# Nanobody edits against a winged helix-turn-helix DNA-binding protein

Target sequence: MSTSTAEVTQEDRLSQSEYRERLRELPPSAKLVAKVLESDAPLSQGQLADESLLPDRTVRYALNRLEDAGLVGSRYSFKDARKQVYYLNRNA

Starting nanobody: QVQLQESGGGLVQAGGSLRLSCAASGSSISDMQVDWDRQAPGKQRELVATISISGRAKYADSVKGRFTISRDNAKNTVYLQMNSLKPEDTAVYYCNAITGDWGSWVPEYWGQGTQVTVSS

Predicted complex (target, then binder):
């Protein structure tokens, strides 16, 4: 792939169509976690478990799959700098 | 389907190092997430490190900068390099491989554990 692919890296924000295309390929738990983030991001892993009704380990697995696909990022919380919160890597 | 065997534990003095191995058989771990957990006597099992399918690593705050998780898919093995060990790292260490997803159920496989004892 040439220069045009280099302009769209996996860390760039995704268009709605790219986001949906990548999410389509992921397991159901990842889809559920993504849908919760669409409604209520940013959220911690614990908040995601509470809102998705998934076990904590399942949420961790889902987040890892979403991060590997470039769909989710994380940052430290403004309210508690030792706590990570997750957000979608998409435009609007 | 996949079987996991931890090894590399033992007795070590504080400040020392150990390298744990999680060897898999039966199936390839190349499409699996692998976690290292630990459980000290009388305490709940806690996550130590996780490595994703693509090799992205995350660590518990208590071990950041001291422990490194890595994978070698050709050897079907995941490693935990533990440096600057402290007595509070004393625990049984378990590896856990996570594959597939069937709604809210996620198949996971556990090893039997390897004891790490850090003396002062």
């Amino acid at each position: 792939m040439s220069t045009s692919t280099a302009e769209v890296t996996q860390e760039d924000r995704l268009s709605q169509s790219e986001y949906r295309e990548r999410l389509r390929e992921l397991p159901p738990s990842a889809k559920l976690v993504a849908k919760v983030l669409e409604s209520d991001a940013p959220l911690s892993q614990g908040q995601l478990a509470d809102e998705s009704l998934l076990p904590d380990r399942t949420v961790r697995y889902a987040l890892n799959r979403l991060e590997d696909a470039g769909l989710v990022g994380s940052r430290y919380s403004f309210k508690d700098a030792r706590k990570q919160v997750y957000y979608l890597n998409r435009n609007a | 389907q996949v079987q996991l065997q931890e090894s590399g534990g033992g007795l070590v003095q504080a400040g020392g190092s150990l390298r744990l191995s999680c060897a898999a058989s039966g199936s390839s771990i190349s499409d699996m997430q692998v976690d290292w957990d630990r459980q000290a006597p009388g305490k709940q099992r806690e996550l130590v490190a996780t490595i994703s399918i693509s090799g992205r690593a995350k660590y518990a705050d208590s071990v950041k900068g001291r422990f490194t998780i890595s994978r070698d898919n050709a050897k079907n093995t995941v490693y935990l390099q533990m440096n600057s060990l402290k007595p509070e790292d004393t625990a049984v260490y378990y590896c856990n491989a996570i594959t597939g997803d069937w709604g809210s159920w996620v198949p996971e496989y556990w090893g039997q554990g390897t004891q790490v004892t850090v003396s002062s």

The site was mostly helical, with a basic pair (Arg57, Arg60), a middle region (Tyr61, Asn64, Arg65), an acidic pair (Glu67, Asp68) and an edge at Pro27 to Ser29. All structures and binding outcomes here came from computation, and none was tested experimentally. Numbering is sequential along each chain rather than following an antibody scheme. Edits always refer to the nanobody, and each step was compared with the running best.

## CDR1, CDR3 and the basic pair

The first step changed Asp35 to Arg in CDR1 and Gly103 to Val in CDR3. Predicted binding was far worse, with no reliable pose. Asp35 had formed salt bridges with target Arg57 and Arg60, which would probably repel an arginine. Gly103 had made no steady contact.

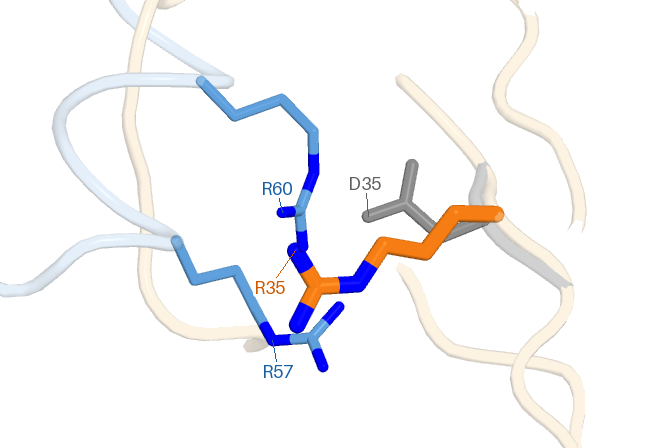
Asp35 to Arg, overlaid on the earlier pose by target Arg57 and Arg60, with the old side chain gray, the new orange and the target blue. Here and below, any dashes link polar atoms that lie close in one sampled model; some don't hold up in repeat predictions, and the text doesn't count them.

Under Asp35 to Asn and Asp101 to Leu, the modelled interface became much weaker, and placement was again uncertain. Asparagine lacks the charge for salt bridges, and leucine cannot reproduce the side-chain hydrogen bonding of CDR3's Asp101 to target Ser29. Either loss could have mattered.

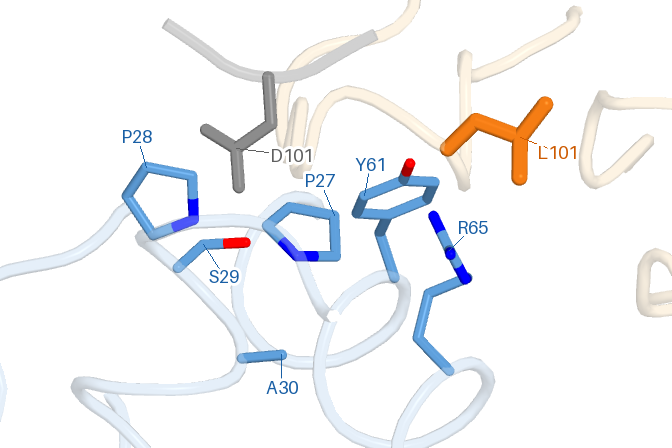
Asp101 to Leu, overlaid on the earlier pose near target Pro27 and Ser29.

Asp35 to Leu with Gly103 to Ala greatly diminished predicted binding, leaving no dependable pose. Each variant so far had removed the acid facing the target's arginines, suggesting that its charge mattered, although none changed it alone.

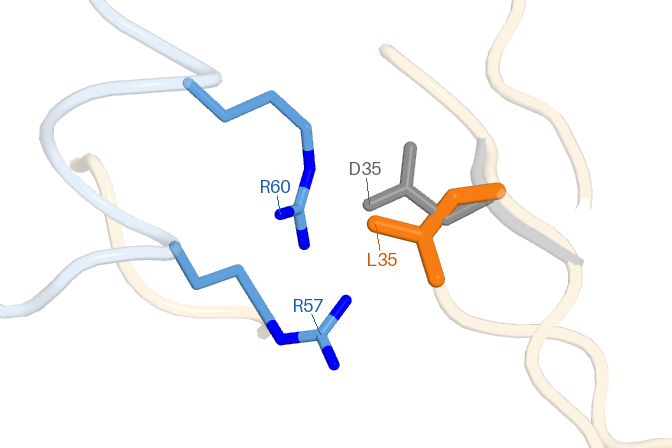
Asp35 to Leu, overlaid on the earlier pose by target Arg57 and Arg60.

## CDR3 and the Ser29 edge

With Ile98 to Leu and Asp101 to Glu, the computed interaction was essentially unaffected. Leucine preserved the packing against target Arg57 and Tyr61. Glutamate kept the hydrogen bonds to target Ser29 and added contact with Pro28, while binder Arg56 lost a hydrogen bond to the backbone of target Glu67.

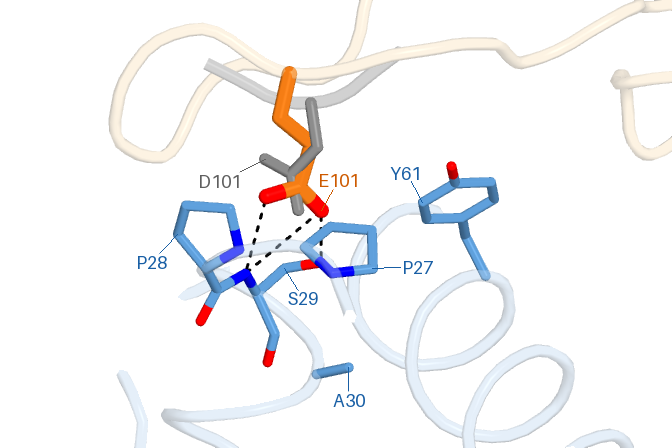
Asp101 to Glu near target Pro27, Pro28 and Ser29.

When Asp101 to Glu was paired with Gly103 to Ser, predicted affinity held steady. Neither new residue touched the target consistently. The backbone of binder Gly100 gained a hydrogen bond to target Tyr61, and the Arg56 bond was again lost.

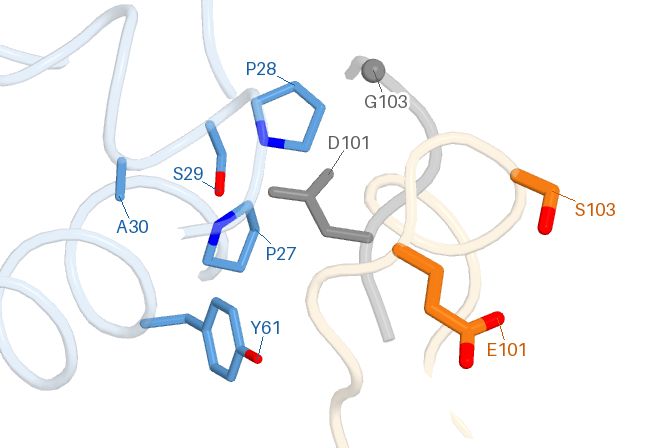
Asp101 to Glu and Gly103 to Ser, with target Ser29 and Tyr61.

The variant carrying only Asp101 to Glu was predicted to bind about as well as the running best. It lost both the contacts at the target's Ser29 edge and the same Arg56 bond, so these appeared dispensable. The starting design remained the running best.

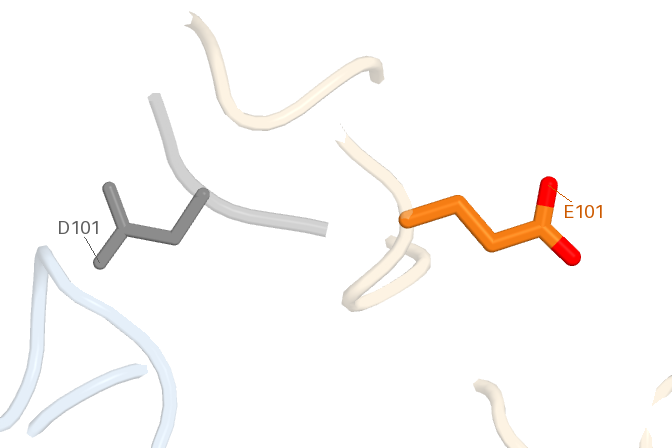
Asp101 to Glu, with the old binder overlaid on the new pose and no target residue close enough to draw.

## The loops around Tyr61 and Asn64

Under Thr50 to Ala in CDR2 and Ile98 to Leu, the modelled interface weakened sharply and had no reliable pose. Thr50 had hydrogen-bonded to target Asn64. Leu98 had been tolerated earlier, which pointed to Ala50 or the combination without establishing why.

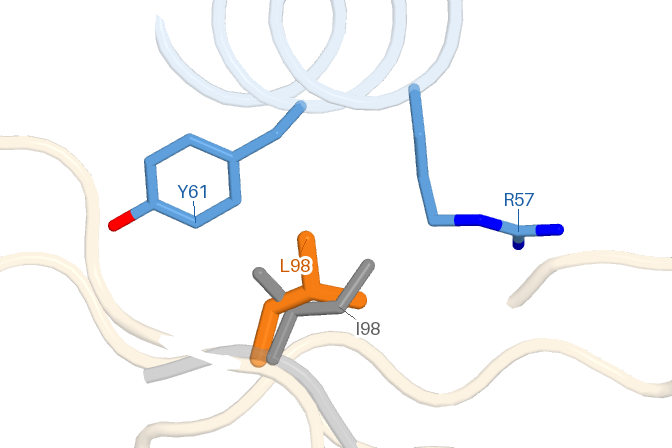
Ile98 to Leu, overlaid on the earlier pose by target Arg57 and Tyr61.

Ser52 to His with Glu108 to Asp diminished predicted binding, and placement was uncertain. CDR2's Ser52 had sat against target Asn64 and hydrogen-bonded to Asp68, while CDR3's Glu108 had formed a salt bridge with target Arg57. Histidine may have been too bulky, or aspartate too short.

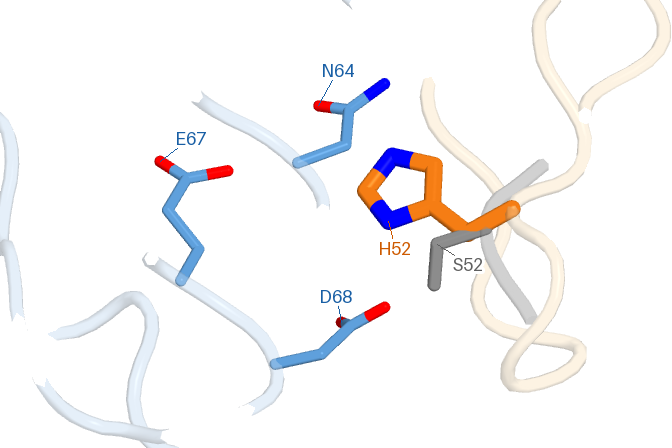
Ser52 to His near target Asn64, Glu67 and Asp68.

With Trp102 to Tyr in CDR3, the computed interaction benefited, and this variant became the running best. The contacts did not explain the gain: neither ring touched the target steadily, and binder Gln33 and Arg56 lost some contact with target Asn64 and Glu67, respectively.

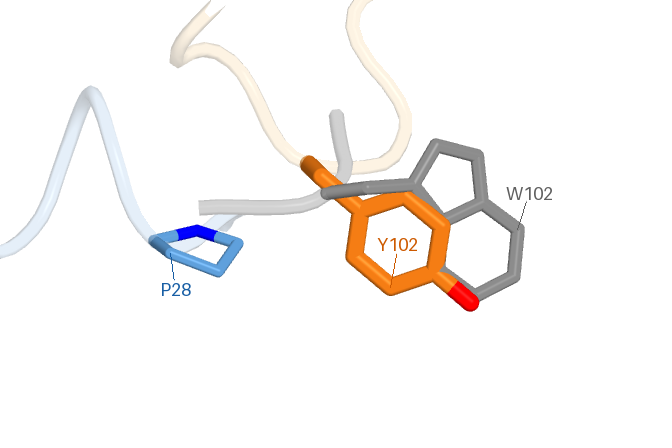
Trp102 to Tyr near target Pro28.

After Gln33 to Ser in CDR1, predicted affinity fell steeply, with no dependable pose. Glutamine had lain against target Tyr61 and hydrogen-bonded to Asn64. Serine is also polar but was probably too short to do both.

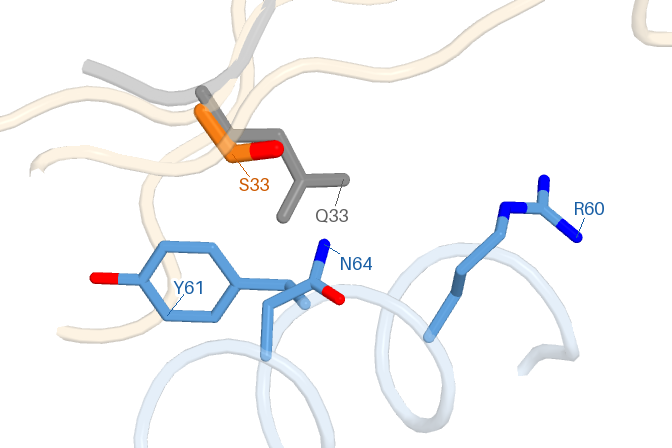
Gln33 to Ser near target Arg60, Tyr61 and Asn64.

The variant with Gly100 to Asp and Asp101 to Glu was predicted to bind much like the running best and was not kept. Both original residues had only grazed the target in that design. Asp100 now rested against target Pro27 and Tyr61, with a backbone hydrogen bond to the latter, while Glu101 made no steady contact.

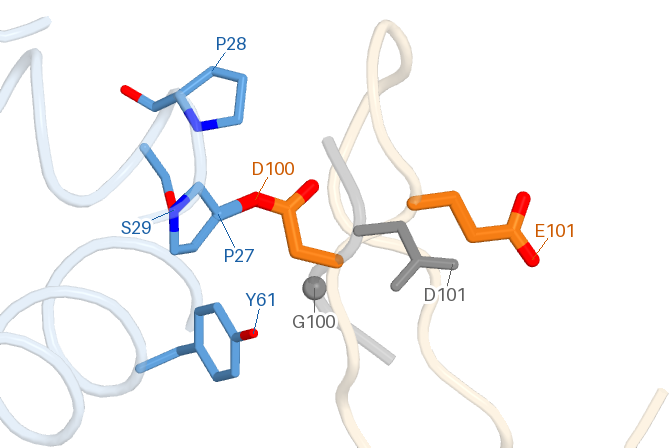
Gly100 to Asp and Asp101 to Glu, with target Pro27, Ser29 and Tyr61.

## CDR2 and the two charged pairs

Under Ser52 to Thr, Ser54 to Gly and Asp101 to Glu, the modelled interface became stronger, and all three were carried forward. Thr52 kept serine's contacts, and Gly54 hydrogen-bonded to target Asp68 through its backbone. Glu101 engaged target Pro27, Ser29 and Tyr61, and binder Arg56 gained a salt bridge with target Glu67. No single edit could be credited.

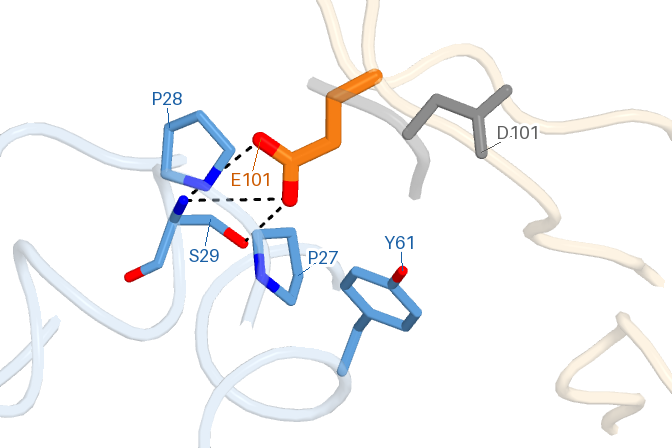
Asp101 to Glu near target Pro27, Ser29 and Tyr61.

Gly54 to Glu, Arg56 to Phe and Glu101 to Ser together greatly diminished predicted binding and left the pose unresolved. The first put an acid beside target Asp68, and the second removed salt bridges to Glu67 and Asp68, so both plausibly spoiled the charge match. The third shortened the side chain reaching target Ser29.

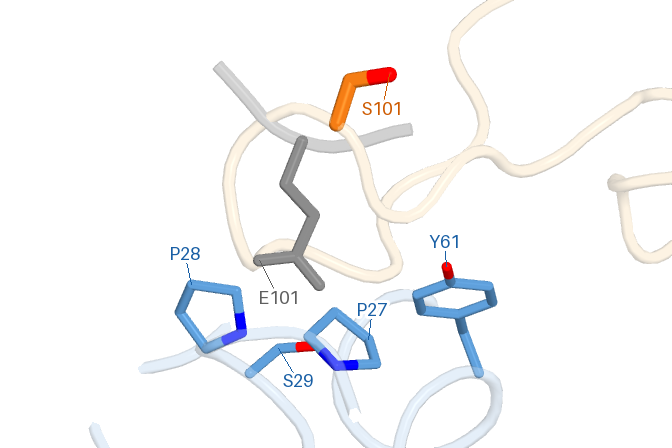
Glu101 to Ser, overlaid on the earlier pose near target Pro27, Ser29 and Tyr61.

With Asp35 to Glu and Thr50 to Gly, the computed interaction benefited, giving a new running best. Glu35 kept both salt bridges and also packed against target Arg60, while binder Asn96 gained contact with target Arg57. Glycine gave up Thr50's hydrogen bond, by then to Arg60, so a hydroxyl there was evidently not essential.

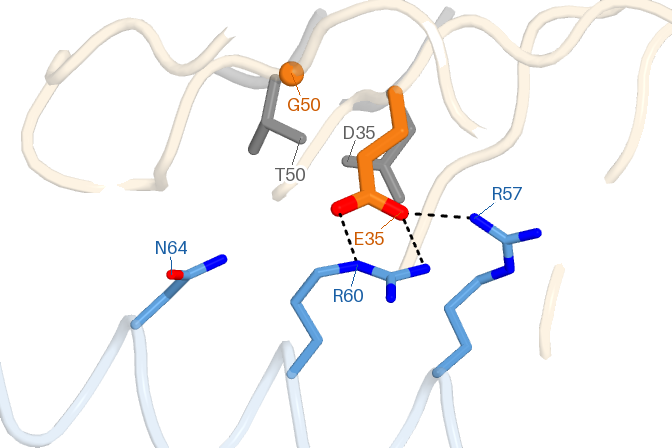
Asp35 to Glu and Thr50 to Gly near target Arg57, Arg60 and Asn64.

After Glu35 to Asp, Ile53 to Lys and Arg56 to Lys, predicted affinity fell steeply. The pose shifted, and binder Glu108 lost its salt bridge, although Asp35 kept both of its own. Lys53 placed a positive charge against target Arg65, where isoleucine had packed. Lys56 only brushed target Asp68, losing arginine's bridges to the acidic pair. The lysines were therefore the likelier cause.

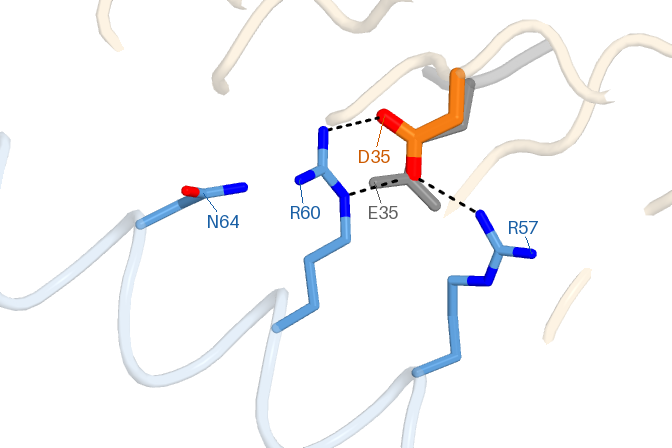
Glu35 to Asp near target Arg57, Arg60 and Asn64.

The variant with Lys58 to Asp in CDR2 was predicted to bind far worse, with no reliable pose. Lysine had hydrogen-bonded to target Asn64 and formed a salt bridge with Glu67. Reversing its charge probably replaced that attraction with repulsion.

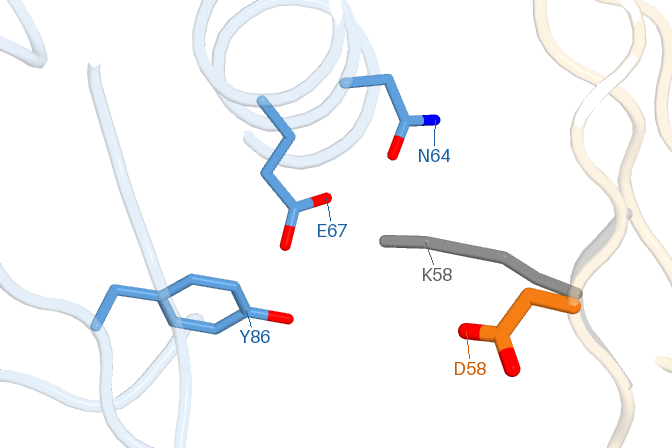
Lys58 to Asp, overlaid on the earlier pose near target Asn64, Glu67 and Tyr86.

Under Glu35 to Asp and Thr52 to Ser, the modelled interface became stronger, and both reversions were kept. Asp35 still bridged the target's arginines, and Ser52 retained the contacts with target Asn64 and Asp68. Binder Lys64 regained a hydrogen bond to target Tyr76, while binder Arg56 lost its bridge to Asp68. These small exchanges did not clearly explain the gain.

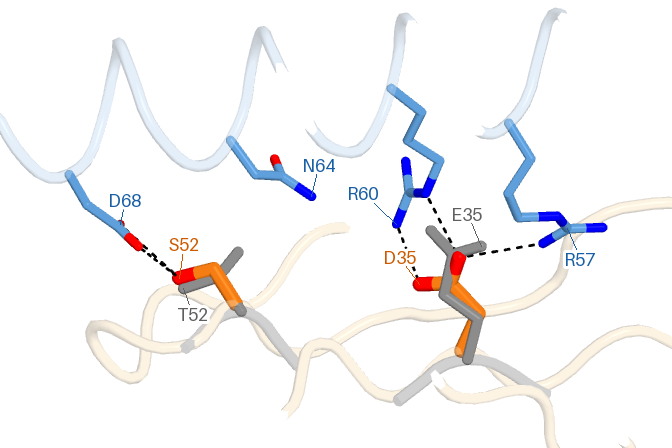
Glu35 to Asp and Thr52 to Ser, with target Arg57, Arg60, Asn64 and Asp68.

## The whole interface

That variant was the best overall, with a confidently modelled interface and far better predicted binding than the start. It retained Thr50 to Gly, Ser54 to Gly, Asp101 to Glu and Trp102 to Tyr.

Final nanobody: QVQLQESGGGLVQAGGSLRLSCAASGSSISDMQVDWDRQAPGKQRELVAGISIGGRAKYADSVKGRFTISRDNAKNTVYLQMNSLKPEDTAVYYCNAITGEYGSWVPEYWGQGTQVTVSS

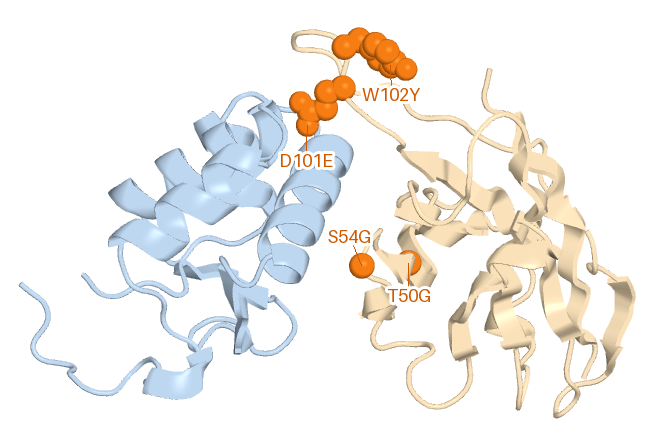
The final complex, with the target pale blue, the binder pale orange and the changed side chains as orange spheres.

The predictions favored complementary charges at both ends of the site. Target Arg57 and Arg60 were best met by Asp or Glu at binder position 35, with binder Asp37 and Glu108 also bridging Arg57. The target's acidic pair suited binder Arg56 and Lys58, alongside a small hydroxyl-bearing residue at 52 and Gly at 54.

Between them, the predictions favored binder Gln33 spanning target Tyr61 and Asn64, with aliphatic side chains at 53 and 98. Gly at 50 and Tyr at 102 were favored without steady target contact, and either acid served at 101.

The clearest changes to avoid were shortening Gln33 and reversing the charge at 58. Combined edits also argued against losing the acid at 35, replacing Arg56, or placing like charges beside target Arg65 or Asp68.